The target is a serine/threonine protein kinase from Cyanophyceae.

Target sequence: MLKQVLSWTGGQPFLTQKLCQLMRDSEQPIPSNQEEQWLANLVAEKIIQDWEMQDQPEHLKTIQDRLLQSPNRPHLLTLYRQILHQEPIQIDDNPYLPELFLSGLVVKRHGKMDVHNRIYQTIFNNDWLERSLS

Starting antibody Fv, numbered sequentially along each chain: VH: QVELVQSGAEVKKPGESLKISCKGSGYTFTDYYIGWVRQAPGKGLEWMGIIDTEDSDTRYSPSFQGQVTISADKSISTAYLQWSSLKASDTAMYYCARLPPYRVFLRLRYWGQGTLVTVSS VL: DIALTQPASVSGSPGQSITISCTGTSSGGYILIGVSWYQQHPGKAPKLMIYEDSARRSGVSNRFSGSKSGNTASLTISGLQAEDEADYYCSSSTLGPYELVFGGGTKLTVL

Predicted complex (target, then binder):
Amino acid sequence: MLKQVLSWTGGQPFLTQKLCQLMRDSEQPIPSNQEEQWLANLVAEKIIQDWEMQDQPEHLKTIQDRLLQSPNRPHLLTLYRQILHQEPIQIDDNPYLPELFLSGLVVKRHGKMDVHNRIYQTIFNNDWLERSLS
Amino acid sequence: QVELVQSGAEVKKPGESLKISCKGSGYTFTDYYIGWVRQAPGKGLEWMGIIDTEDSDTRYSPSFQGQVTISADKSISTAYLQWSSLKASDTAMYYCARLPPYRVFLRLRYWGQGTLVTVSS
Amino acid sequence: DIALTQPASVSGSPGQSITISCTGTSSGGYILIGVSWYQQHPGKAPKLMIYEDSARRSGVSNRFSGSKSGNTASLTISGLQAEDEADYYCSSSTLGPYELVFGGGTKLTVL
Repeated sequence: MLKQVLSWTGGQPFLTQKLCQLMRDSEQPIPSNQEEQWLANLVAEKIIQDWEMQDQPEHLKTIQDRLLQSPNRPHLLTLYRQILHQEPIQIDDNPYLPELFLSGLVVKRHGKMDVHNRIYQTIFNNDWLERSLS
Repeated sequence: QVELVQSGAEVKKPGESLKISCKGSGYTFTDYYIGWVRQAPGKGLEWMGIIDTEDSDTRYSPSFQGQVTISADKSISTAYLQWSSLKASDTAMYYCARLPPYRVFLRLRYWGQGTLVTVSS
Repeated sequence: DIALTQPASVSGSPGQSITISCTGTSSGGYILIGVSWYQQHPGKAPKLMIYEDSARRSGVSNRFSGSKSGNTASLTISGLQAEDEADYYCSSSTLGPYELVFGGGTKLTVL
């Protein structure tokens, strides 16, 4: 189960603690040989679905606000779009990458920028991005 | 640049074993997963399963669990699809595709050229 | 089991627009997410055209567009050209571990 939790959270401390707490509080038994699907259903129900209503204490909203309320919003969203779609970006001397890094939304893996974890990918997906750019 | 080169076409008889390969180049092999897709003659695409090339953790579509073995040798940047005993119904084109790790929404941007496997008496 | 339903075939004349549908089965709580569209010419590997419902792969003509409403995704090809004649497959991800489901495919004929 720890590997499956970390695959969702990328090791992000808040998300990891929250998901572990949700697992402890769940009244639904874990079916044999379906642990990964059980966890995916838990994440879908308790974190993803209506996330703005379920984000307590606020974490996802804080990340969203750091991007959408930034003076550099159009540049941050354009850079995130490239990272989300796995397009080449200039890492060295990119003027907006430090701010995007500080938001916690992205991470450097194997010399390339990527979205930090699967929960962020699901929340801050292509549909969210296109709505935020319009 | 990114390239997946599969082994050549195979003609086999029922009951024979087979191992086909998919060699990745132009990228760090262990940074990505390899998935396998089957296409029977005149039929659609079927998802078979995936391997994490770093630790060899594998996951199979339910239809293919126990029917094939997916493996990898990271020292030579190669993934494999293997049958212990071929059936005539295994006749198909088999594609490998590269997948990024840590992604919920799977997209198969890079495909091998395919390996045609023909199983007949 | 989760299934994606596509029409077996569609046809159009050069210059027309056509739409290919992809509908997910609702039995068992299936959710259509992260839809991709693949084009396959005879004897060739599939080519990714659209991913995440509507994002177009770099280098793919803007004549190709994707959309999703509920459990039905659509690929629209405008300004139909002879080279668009191919098989088209939709796929959906799940929130489960690394699973894809493909539609049965649609043969597009350009008349």

All structures and binding outcomes here are computed predictions, and none comes from an assay.

Step 1 mutates heavy arginine 103 to threonine, and predicted binding is reduced. In CDR-H3, Arg103 forms a salt bridge with target Asp114, hydrogen-bonds to the backbone of target Ile83 and Leu84, and lies against target Gln86 and Gln121. The threonine variant cannot be placed reliably, perhaps because so short a side chain misses these partners. The starting design remains the current lead.

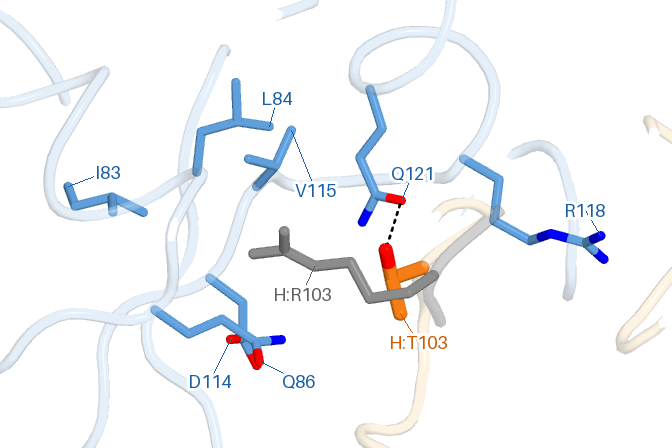
Heavy arginine 103 (gray) to threonine (orange), with target residues including Ile83, Leu84 and Asp114 in blue. Throughout, dashed lines are the polar contacts of just the one model drawn; some don't hold up in repeat predictions, and the text doesn't count them.

Step 2 changes light threonine 94 to valine, and the modelled interface improves. Neither residue holds a steady target contact, so the effect is probably indirect, through the shape of CDR-L3. The light Gly96 backbone gains a hydrogen bond to target Arg118, while light Leu95 leaves target Ala44 and light Pro97 leaves target Glu36. Val94 is carried forward.

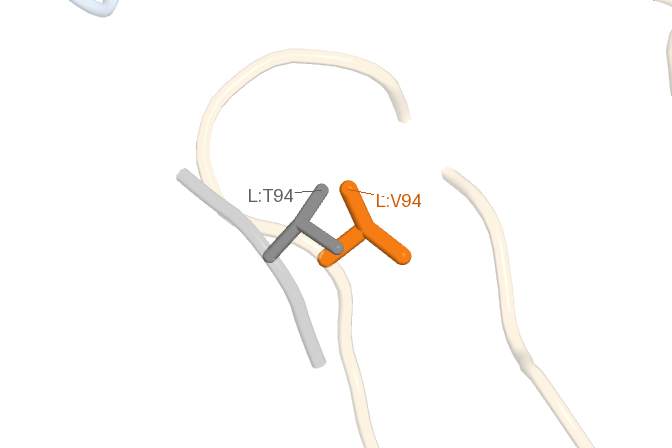
Light threonine 94 to valine, with no target residue near enough to draw.

In step 3, heavy arginine 103 to histidine is predicted to be very harmful. No dependable bound structure emerges. Histidine is shorter, stiffer and mostly uncharged, so it plausibly cannot replace arginine's bonds to target Asp114 and the nearby backbone. The current lead keeps Arg103.

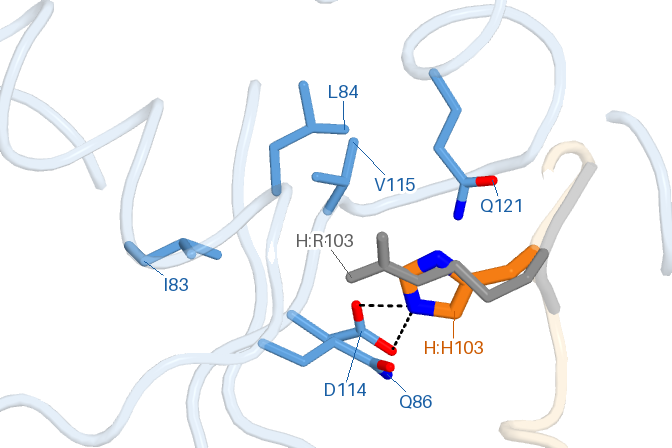
Heavy arginine 103 to histidine, near target Ile83, Leu84, Gln86 and Asp114.

Step 4 takes light tyrosine 98 to proline, and predicted binding is greatly improved. Tyr98 has no lasting contact, and Pro98 only grazes target Glu36. However, light Pro97 returns to Glu36, and the backbone of light Gly29 in CDR-L1 gains hydrogen bonds to target Gln37 and Asn41. Proline may stiffen CDR-L3 in a shape that seats both loops better. The mutation is kept, although heavy Asp55 loses its salt bridge to target Lys3 and heavy Arg103 no longer rests on target Gln121.

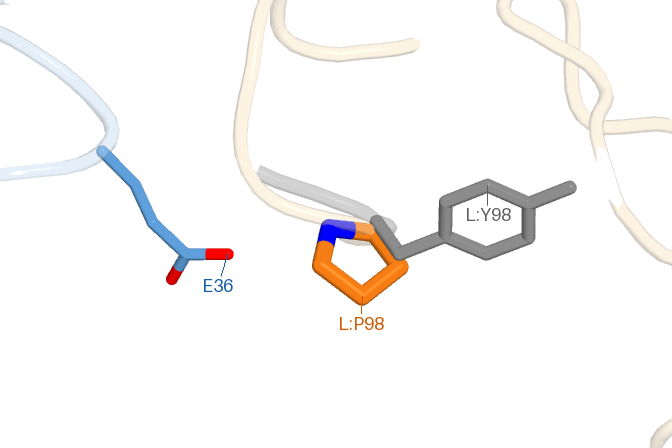
Light tyrosine 98 to proline, beside target Glu36.

Step 5, heavy proline 100 to methionine, leaves predicted binding about the same. This CDR-H3 position still sits against target Gln86 and now also reaches target Asp114, but heavy Arg107 loses its hydrogen bond to Gln86. The gain and loss may cancel, and the mutation is not kept.

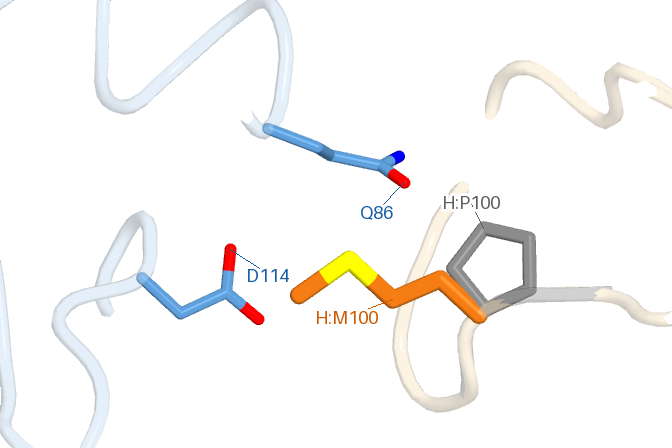
Heavy proline 100 to methionine, with target Gln86 and Asp114.

With light leucine 95 to valine in step 6, the modelled interface deteriorates sharply. Leu95 extends from CDR-L3 to Trp8 on a target helix, whereas the valine variant has no trustworthy placement. Valine is also hydrophobic but is shorter and branches nearer the backbone, which suggests that reaching the tryptophan ring matters. Leu95 stays.

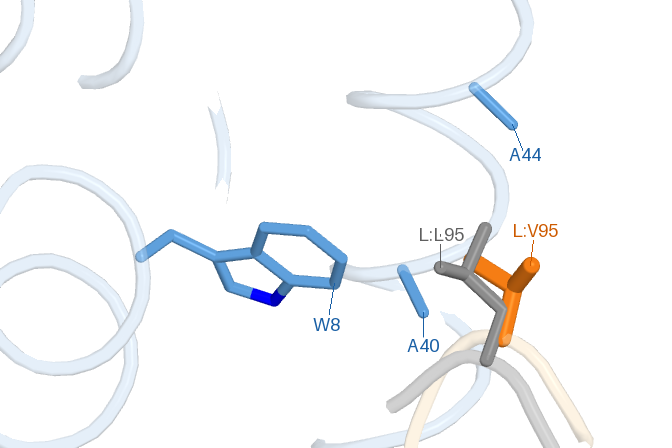
Light leucine 95 to valine, near target Trp8, Ala40 and Ala44.

Step 7 mutates light valine 94 to glutamine and is predicted to be harmful. In the current lead, Val94 just brushes target Gln37. Glutamine finds no stable partner, and light Gly29 loses its bonds to target Gln37 and Asn41, so the larger, polar side chain may unsettle the light-chain loops. New contacts from heavy Phe105 to target Thr122 and from light Ser54 to target Asn126 apparently do not compensate. Val94 is retained.

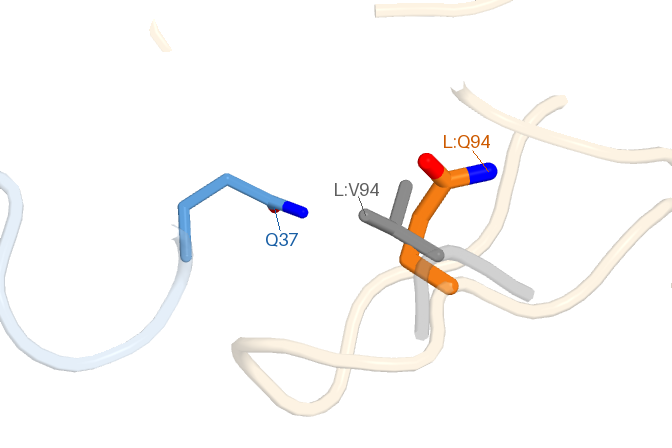
Light valine 94 to glutamine, beside target Gln37.

Step 8 combines heavy aspartate 31 to tyrosine, heavy arginine 59 to asparagine and light tyrosine 30 to leucine, and predicted binding is much reduced. Heavy Tyr31 in CDR-H1 touches target His110 without aspartate's hydrogen bond. Neutral heavy Asn59 in CDR-H2 gives up the salt bridge to target Glu36. Light Leu30 leaves target Gln37 and only skims target Ala44 and Gln49, while the light Gly29 bonds and Pro97 packing also disappear. No single mutation can be blamed, and all are dropped.

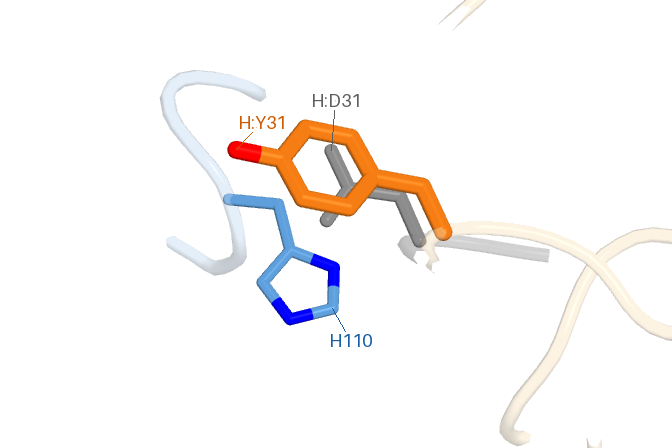
Heavy aspartate 31 to tyrosine, beside target His110.

Step 9 changes light tyrosine 30 to glycine, and the modelled interface deteriorates markedly. Tyrosine lies against target Gln37, which glycine hardly reaches, and neighbouring light Gly29 again loses its bonds to target Gln37 and Asn41. The ring likely supplies packing and steadies CDR-L1 in a way that flexible glycine cannot. The current lead stands.

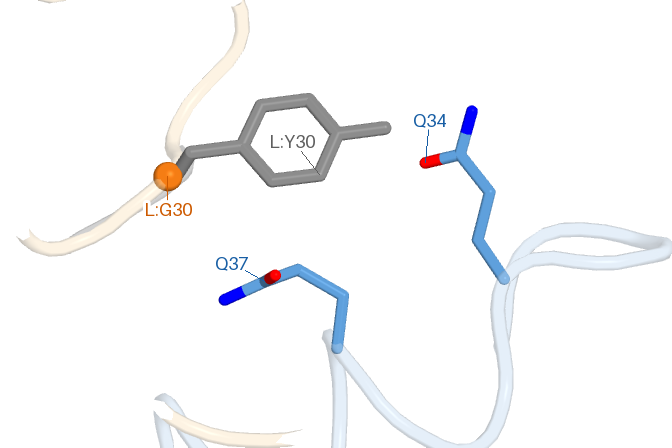
Light tyrosine 30 to glycine, with target Gln34 and Gln37.

Step 10 makes three mutations: heavy arginine 107 to lysine, light tyrosine 51 to arginine and light glycine 96 to histidine. Together they are predicted to be very harmful. In the current lead, heavy Arg107 bonds to target Gln86 and the His85 backbone, light framework residue Tyr51 bonds to and rests on His85, and the light Gly96 backbone bonds to target Arg118. The variant yields no reliable complex, so contacts cannot show which change is responsible. It is set aside.

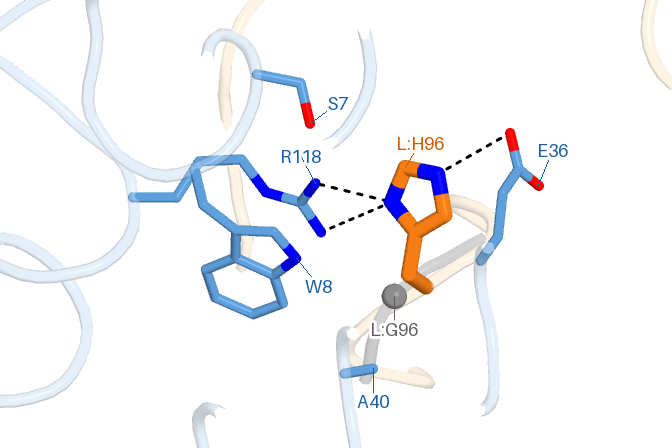
Light glycine 96 to histidine, near target Trp8, Glu36 and Arg118.

In step 11, heavy aspartate 31 to glutamine, heavy arginine 59 to tyrosine and light glycine 29 to asparagine strongly reduce predicted binding. Heavy Gln31 stays against target His110 without the hydrogen bond, and heavy Tyr59 loses target Glu36. Light Asn29 touches target Gln37 and keeps the backbone bond to it, but not the one to target Asn41. Each position sheds a polar interaction, though their separate costs are unknown. None of these mutations is kept.

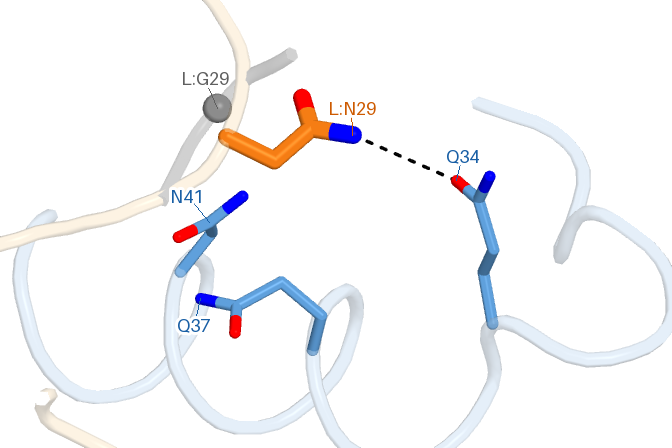
Light glycine 29 to asparagine, with target Gln34, Gln37 and Asn41.

Step 12, light aspartate 53 to asparagine, is predicted to be helpful. Asp53 in CDR-L2 has no steady partner, whereas Asn53 hydrogen-bonds to target Asp127, and light Ser54 gains a bond to target Asn126. The amide probably relieves repulsion between two carboxylates while providing a hydrogen-bond donor of nearly the same size. Asn53 joins the current lead.

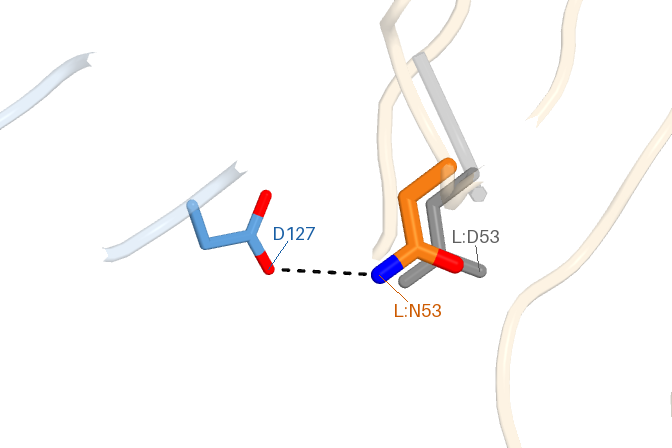
Light aspartate 53 to asparagine, beside target Asp127.

Step 13 repeats heavy proline 100 to methionine on the updated lead, and predicted binding is essentially unchanged. Either residue rests on target Gln86, and methionine again costs heavy Arg107 its hydrogen bond to that residue. The mutation appears harmless but is not adopted in this step.

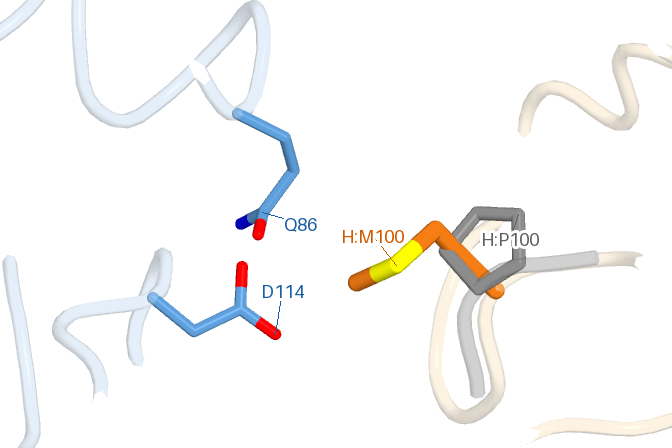
Heavy proline 100 to methionine, near target Gln86 and Asp114.

Step 14 combines heavy tyrosine 33 to aspartate, heavy proline 100 to methionine and heavy arginine 103 to glutamine, and the modelled interface improves. Heavy position 33 has no steady contact before or after, and Met100 maintains the packing against target Gln86. Gln103 replaces the salt bridge to target Asp114 with a hydrogen bond and gives up arginine's other contacts. Its flexible amide side chain may manage what threonine and histidine do not, although those are tested without the accompanying mutations.

Nearby, heavy Asp31 gains a salt bridge to target Lys112, against which heavy Tyr32 now packs instead of hydrogen-bonding. Heavy Arg107 loses its bond to target Gln86 and gains one to the target Leu84 backbone. The benefit cannot be assigned to any one mutation, and all three are carried forward.

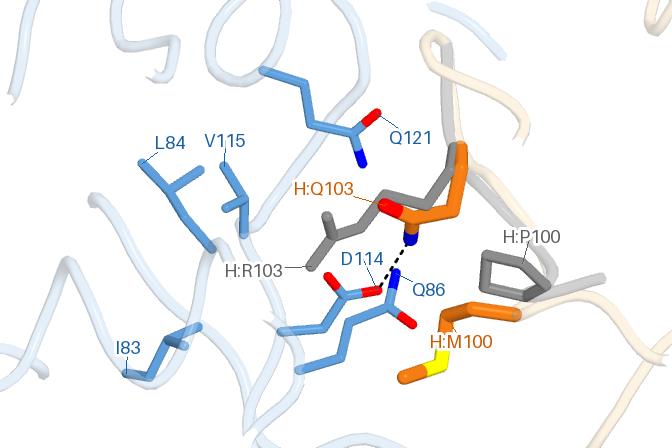
Heavy arginine 103 to glutamine and heavy proline 100 to methionine, near target Leu84, Gln86 and Asp114.

The best design overall carries light Asn53, Val94 and Pro98 with heavy Asp33, Met100 and Gln103, and its predicted binding is greatly improved over the start.

Final sequence: VH: QVELVQSGAEVKKPGESLKISCKGSGYTFTDYDIGWVRQAPGKGLEWMGIIDTEDSDTRYSPSFQGQVTISADKSISTAYLQWSSLKASDTAMYYCARLMPYQVFLRLRYWGQGTLVTVSS VL: DIALTQPASVSGSPGQSITISCTGTSSGGYILIGVSWYQQHPGKAPKLMIYENSARRSGVSNRFSGSKSGNTASLTISGLQAEDEADYYCSSSVLGPPELVFGGGTKLTVL

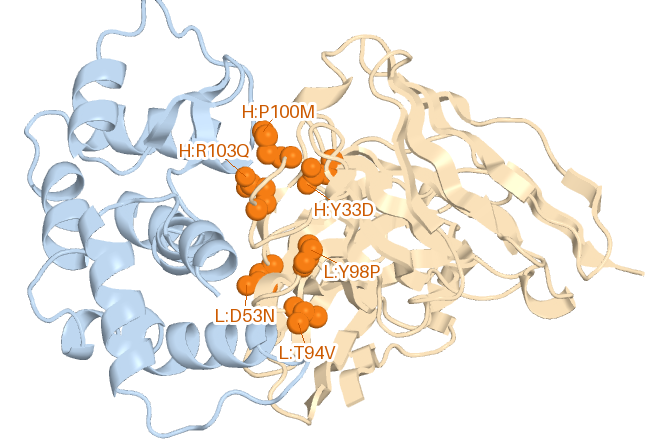
The whole final complex, with the target pale blue, the binder pale orange and side chains that differ from the start as orange spheres.

On the light chain, the predictions favor leucine's hydrophobic reach at position 95 against target Trp8, and an aromatic Tyr30 beside a Gly29 whose backbone meets target Gln37 and Asn41. They prefer a neutral donor to an acid at light 53, facing target Asp127. Light Val94 and Pro98 seem to help by shaping the loops, since they scarcely touch the target.

On the heavy chain, they favor a long, flexible donor at 103 toward target Asp114: arginine, or glutamine alongside Asp33 and Met100. Heavy 100 accepts proline or methionine against target Gln86. The best model also pairs heavy Asp31 with target His110 and Lys112, heavy Arg59 with target Glu36, and heavy Arg107 and light Tyr51 with target Leu84 and His85, though these positions are varied only in groups. Backbone bonds from heavy Tyr102 and Val104 to target Gln121 persist untested.

The predictions disfavor shrinking light Leu95 or Tyr30, placing glutamine at light 94, substituting threonine or histidine alone at heavy 103, and combining mutations that strip polar contacts without replacing them.